# A nanobody against a putative pterin-4-alpha-carbinolamine dehydratase

A glycine ends the target chain shown here, offering a binder only backbone atoms to hold. Around it, helices and a short acidic stretch form the site. The target is a putative bacterial pterin-4-alpha-carbinolamine dehydratase, and the binder is a 124-residue nanobody. Every structure and binding effect described here is computed rather than measured.

Target sequence: MSIIEAGLAVADLEGWVPAEDGKSISKSFEFEDFKQAWAFMSACADKAEEMDHHPNWSNVYNVVDVALMTHDAGGVTEKDMKLARYMNEVSG

Starting binder: QVQLVESGGGLVQAGGSLRLSCAASGFTLSDYVMAWFRRAPGKEREFVAAILSSVDSTYYTDSVKGRFTISRDHAKNTVSLQMNSLRPEDTAVYYCARKIGVRNPRSESTYDYWGQGTRVTVSA

In silico complex, binder last:
Amino acid sequence: MSIIEAGLAVADLEGWVPAEDGKSISKSFEFEDFKQAWAFMSACADKAEEMDHHPNWSNVYNVVDVALMTHDAGGVTEKDMKLARYMNEVSG
Amino acid sequence: QVQLVESGGGLVQAGGSLRLSCAASGFTLSDYVMAWFRRAPGKEREFVAAILSSVDSTYYTDSVKGRFTISRDHAKNTVSLQMNSLRPEDTAVYYCARKIGVRNPRSESTYDYWGQGTRVTVSA
Repeated sequence: MSIIEAGLAVADLEGWVPAEDGKSISKSFEFEDFKQAWAFMSACADKAEEMDHHPNWSNVYNVVDVALMTHDAGGVTEKDMKLARYMNEVSG
Repeated sequence: QVQLVESGGGLVQAGGSLRLSCAASGFTLSDYVMAWFRRAPGKEREFVAAILSSVDSTYYTDSVKGRFTISRDHAKNTVSLQMNSLRPEDTAVYYCARKIGVRNPRSESTYDYWGQGTRVTVSA
């Protein structure tokens, strides 16, 4: 799995930003209420398990903060891109 | 291919009950938002109820709260709408719909697949 430069990766990912060290990408998702935030996390968790690729994330009420990287590769890979695209879809 | 097929419509007296069913094929419910909309004669299609299938969280339009219950059955891949205490103003064609995103569950334009509809008539 090839490393993708984080600044280039986010160019194709609405609302995602690169980390300062270029090794991860992140996005904060804000929903109407906790019901939506939890439904978002639950659907994304199913996808993450299917991909065997899991986010670093946290939730406070209606906000879900997500960071993605591929630890074995030491940076952003297509796995991170695929999960980020899915998260954007599910958040819509 | 994605299909939604509604059933269970019919004629019922005011105060009665009816259970609508939506059979989904071509996808698994658990990752989608499912909803019922309805169109009364001469009116625009309006939101009735939605379920965020991943967690069974629900939303209802105010006029049906306490009377209608949306639910899902993962094993049968179906969504149901239990309609109690029916009123003549509930008369409409009821449509099942699907969307992937969790936001704006009341907004008709965010749904990507629709059933053909099932007619419900509530007589006075």

Numbering runs sequentially along each chain, without an antibody scheme. Each substitution is made in the binder's running best and judged against it.

## CDR2 and CDR3 across the site

If the binder carries Y59→N, does its binding get stronger?

Prediction: No, it weakens instead. In CDR2, Y59 hydrogen-bonds to target D33 and rests against target K35. Asparagine may be too short to do the same, but the variant has no reliable pose to confirm this.

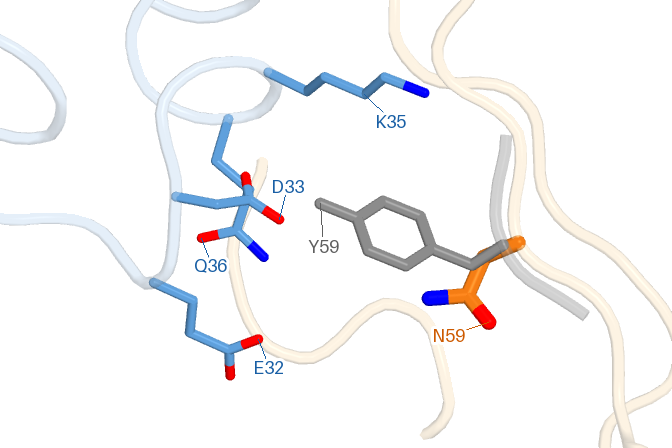
Y59→N near target D33, K35 and Q36, with the old side chain gray, the new one orange and target residues blue. Each close-up shows one of several predicted models, with close polar atoms joined by dashes; the text goes by what most predictions agree on, which may be fewer bonds.

Should L52→V be a priority when choosing binders to make?

Prediction: No, binding falls sharply. L52 in CDR2 lies against K35, Q36 and A39 on a target helix. The variant cannot be placed with confidence, though valine, shorter by a carbon, plausibly leaves this space underfilled.

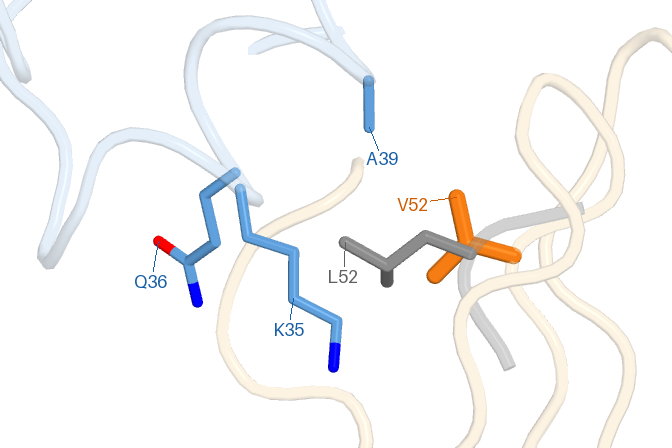
L52→V beside target K35, Q36 and A39.

Does G101→N strengthen, weaken or preserve binding?

Prediction: It weakens binding, by this estimate. G101 in CDR3 only grazes the target, while asparagine presses against target V90 and G92. Binder S54 gains a hydrogen bond to target D46, but binder V102 and R103 lose their backbone hydrogen bonds with G92. The added side chain seems to disturb that pairing.

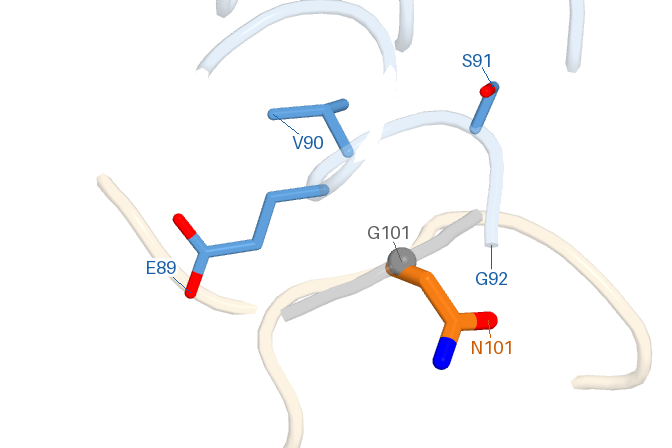
G101→N beside target E89, V90, S91 and G92.

Would Y59→W make the binder hold more tightly?

Prediction: No, its hold loosens. Tryptophan is aromatic too, but is bulkier and lacks the hydroxyl that tyrosine can offer target D33. Either difference could matter, since no dependable pose emerges. The starting design remains the running best.

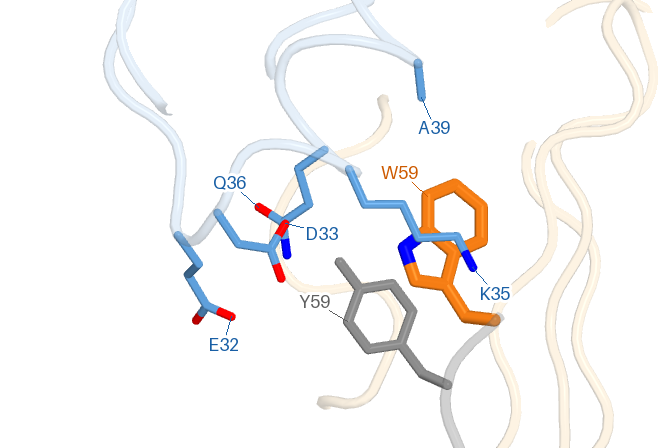
Y59→W near target D33, K35, Q36 and A39.

## CDR2 along the target helix

Does V55→T deserve priority?

Prediction: Yes, binding rises, and this variant becomes the running best. Valine and threonine both sit against target W38 and A39, so the contacts do not explain the gain. Threonine keeps the shape while trading a methyl for a hydroxyl, which may suit a partly exposed position.

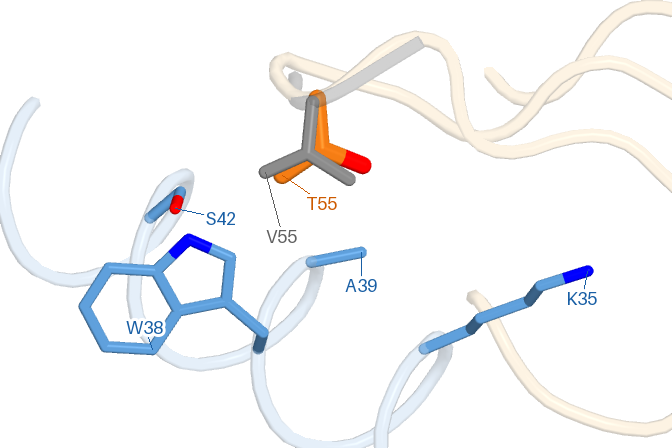
V55→T beside target K35, W38, A39 and S42.

What is the best estimate for S54→V: stronger, weaker or unchanged binding?

Prediction: Stronger, and V54 joins T55 in the running best. Serine touches target S42, whereas valine reaches target A43 as well. Its branched, nonpolar side chain probably covers this part of the helix more fully.

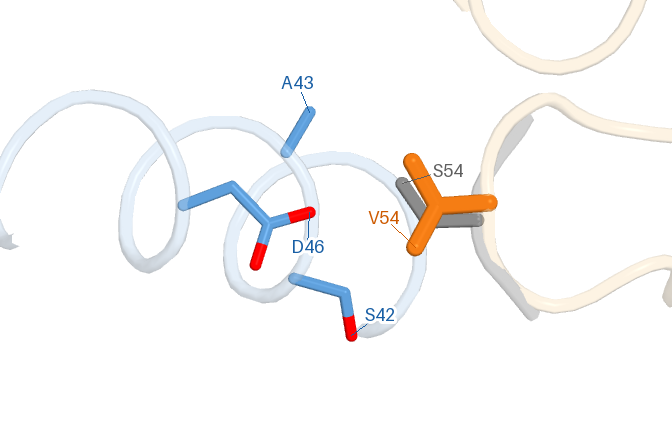
S54→V beside target S42, A43 and D46.

If the binder carries T55→I, does binding improve?

Prediction: No, it weakens, so T55 stays. Isoleucine meets target W38 and A39 just as threonine does, but binder Y59 stops packing against target D33. With threonine ahead of both valine and isoleucine, this position appears to prefer a small side chain with some polarity.

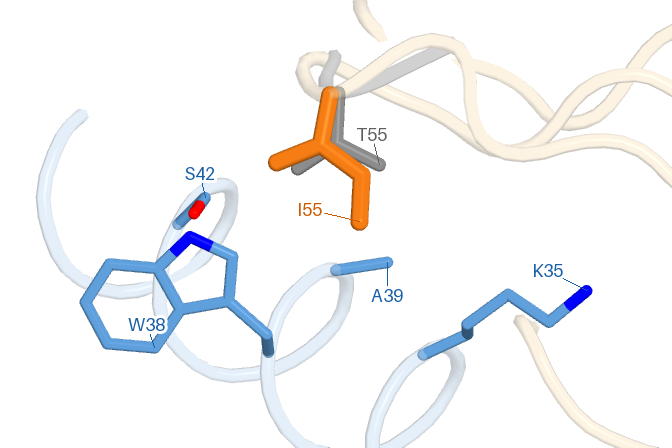
T55→I beside target K35, W38, A39 and S42.

Is there a reason to prioritize T58→A?

Prediction: No particular reason, as binding is about the same, and T58 stays. Either residue hydrogen-bonds to target K35 through its own backbone, which likely explains why trimming the side chain matters little.

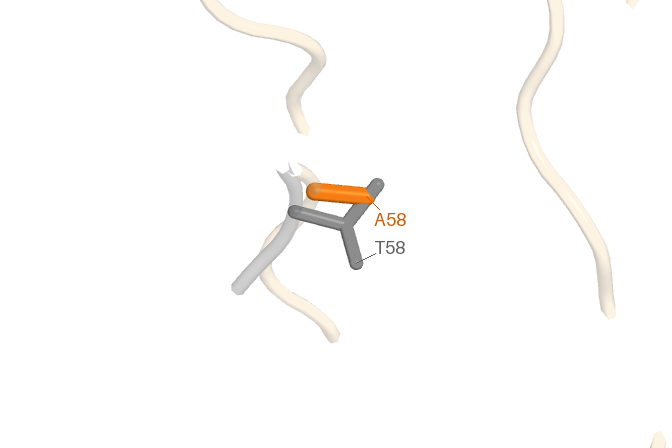
T58→A, with no target residue close enough to be drawn.

Is Y59→R expected to strengthen, weaken or preserve binding?

Prediction: It weakens binding greatly. In the running best, Y59 lies against target D33 and K35 and hydrogen-bonds to D33. Arginine might seem a partner for that aspartate, but it would also bring positive charge near the lysine. This remains conjecture, because the variant's pose is uncertain.

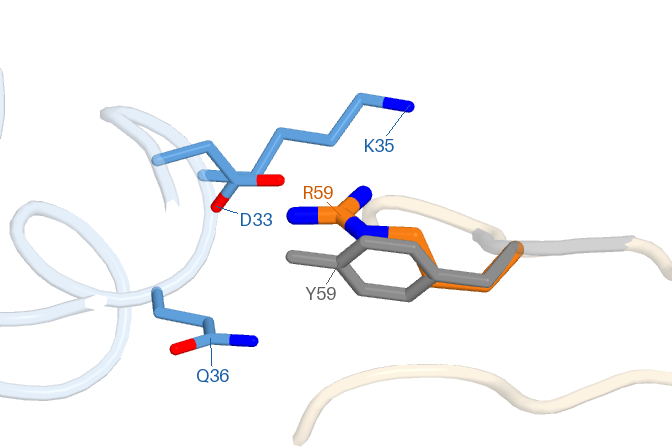
Y59→R, laid onto the earlier design's pose, near target D33, K35 and Q36.

Would binding get stronger with Y59→L?

Prediction: No, it gets much weaker. Leucine keeps no steady contact with the target, giving up tyrosine's hold on target D33 and K35. Hydrophobicity alone appears to be no substitute for a ring tipped with a hydroxyl.

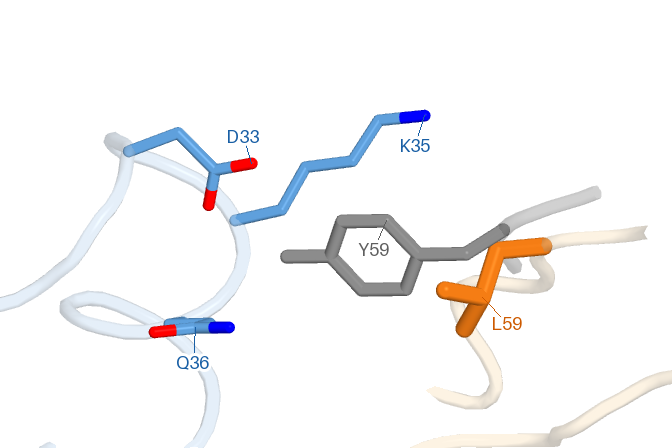
Y59→L near target D33, K35 and Q36.

## CDR3 at the end of the target chain

Should a binder with I100→R move up the queue?

Prediction: Yes, binding rises, and R100 is carried forward with V54 and T55. Isoleucine simply leans on target E89, while arginine keeps that contact and adds a salt bridge. Pairing opposite charges apparently outweighs the contact lost between binder V102 and target F40.

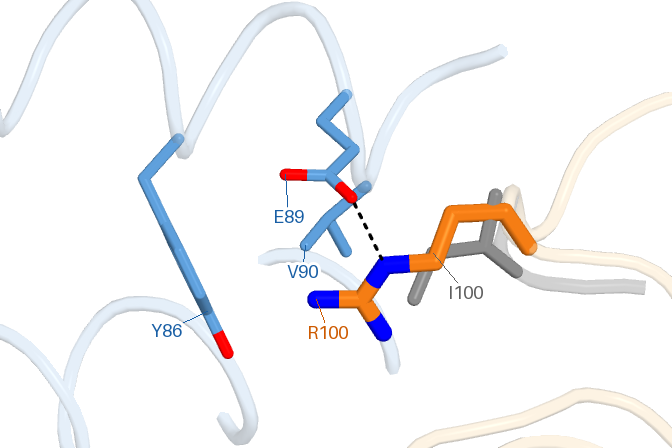
I100→R beside target Y86, E89 and V90.

Does G101→S leave binding stronger, weaker or the same?

Prediction: Weaker, by this estimate. Where glycine makes only faint contact, serine hydrogen-bonds to the backbone of target V90 and G92. Binder R100 also gains a hydrogen bond to target Y86, and binder V102 regains target F40. However, binder K99, V102 and R103 all lose hydrogen bonds to G92, and those seem to be worth more than the new contacts.

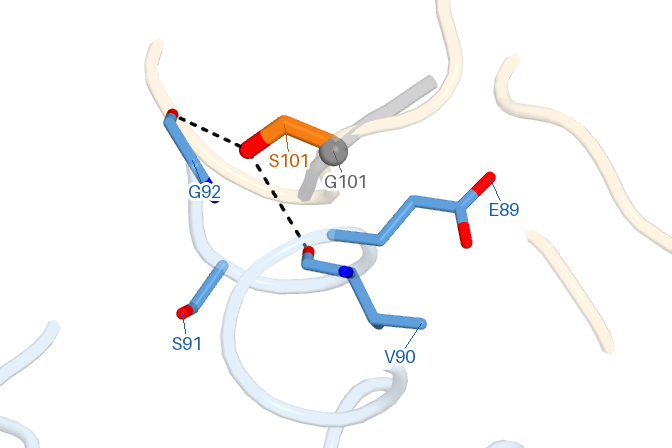
G101→S beside target E89, V90, S91 and G92.

## The target helices and their flanking loops

If the binder carries S53→W, does it bind more strongly?

Prediction: No, binding drops steeply. S53 in CDR2 just brushes target A39. Tryptophan reaches target A43 and V90, but binder V102 loses its contact with A39. The large ring probably crowds the space where CDR2 and CDR3 meet the target.

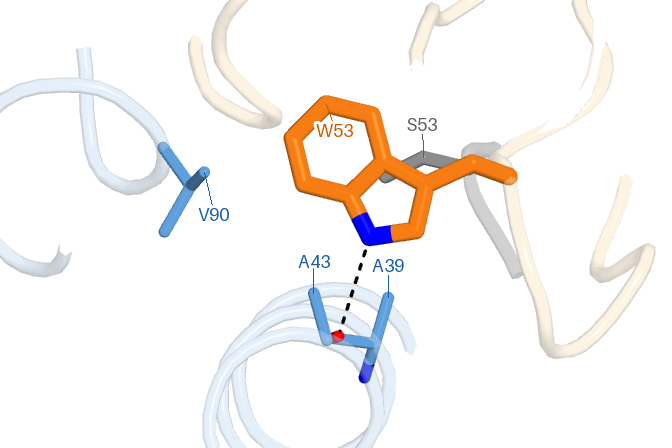
S53→W beside target A39, A43 and V90.

Is Y59→E worth prioritizing?

Prediction: No, binding falls by a wide margin. Tyrosine's hydrogen bond and packing give way to a negative charge close to target D33, itself negative. Repulsion likely adds to the cost of removing the tyrosine.

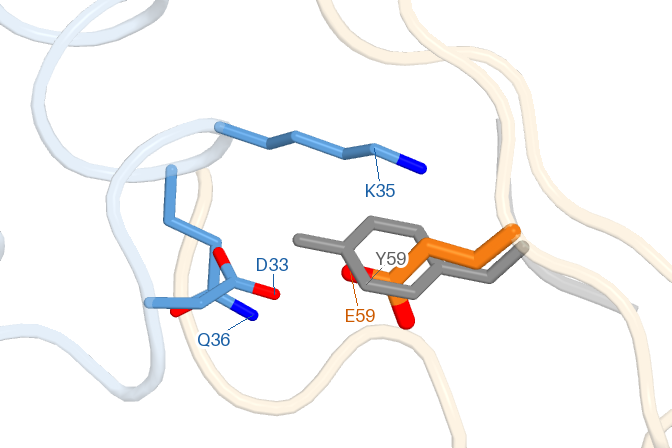
Y59→E near target D33, K35 and Q36.

Is G101→Y likely to strengthen, weaken or preserve binding?

Prediction: It weakens binding severely. Tyrosine lies against target V90, S91 and G92, which glycine only skims. Binder R103 trades a hydrogen bond to S91 for one to G92, while binder K99 and V102 lose theirs to G92. As with asparagine and serine, a side chain here seems to disrupt the close fit of the backbones.

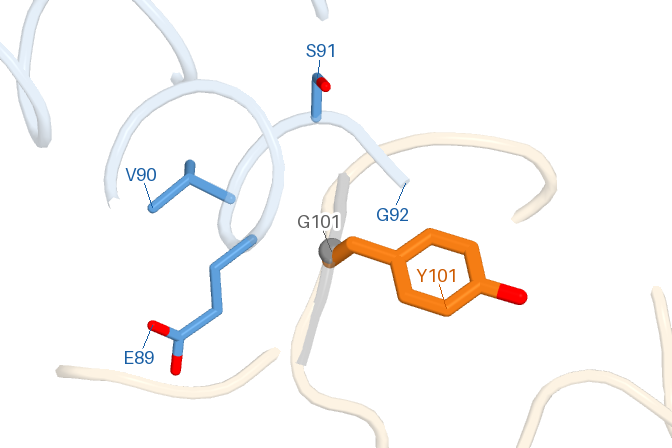
G101→Y beside target E89, V90, S91 and G92.

Would R100→P tighten binding?

Prediction: No, it weakens instead, and R100 stays. Proline hardly reaches target E89 and V90, and arginine's salt bridge to E89 is gone. That loss is the likely cause, though proline's rigid backbone may also constrain CDR3.

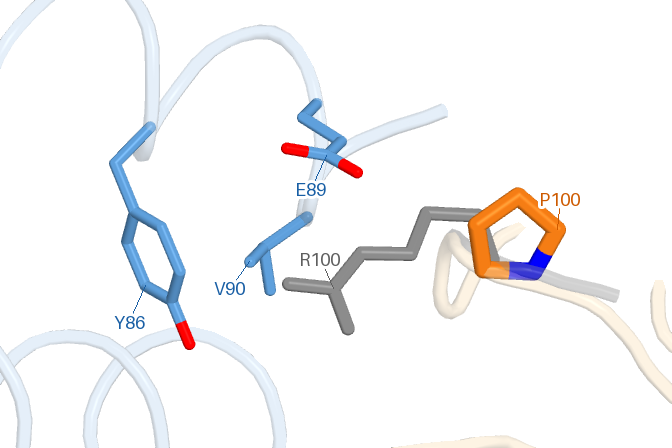
R100→P beside target Y86, E89 and V90.

## The whole interface

The best design overall carries S54→V, V55→T and I100→R, and its predicted binding is far better than that of the starting design. Its interface is modelled with confidence.

Final binder: QVQLVESGGGLVQAGGSLRLSCAASGFTLSDYVMAWFRRAPGKEREFVAAILSVTDSTYYTDSVKGRFTISRDHAKNTVSLQMNSLRPEDTAVYYCARKRGVRNPRSESTYDYWGQGTRVTVSA

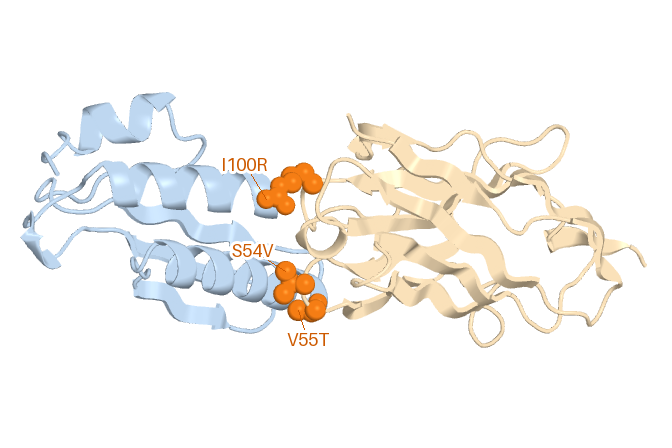
The final complex, with the target pale blue, the binder pale orange and the side chains that differ from the start as orange spheres.

In the binder's CDR2, the predictions favor leucine at 52 against target K35, Q36 and A39, and tyrosine at 59 against target D33 and K35. Every replacement tried for that tyrosine fares worse, whether polar, aromatic, aliphatic or charged. Along the helix, compact side chains do best: nonpolar valine at binder position 54 and polar threonine at 55. Binder position 58 makes its contact through the backbone and tolerates alanine.

In CDR3, the predictions favor arginine at 100 to pair with target E89. They also favor glycine at 101, which appears to let binder K99, V102 and R103 hydrogen-bond to the backbone of target G92, while V102 and R103 rest against target F31.

The predictions argue against shortening binder L52, placing a large ring at 53, putting negative charge at 59 or proline at 100, and adding a side chain at 101. At 53 and 101, the extra contacts come at the expense of existing ones, and the smaller residue is favored.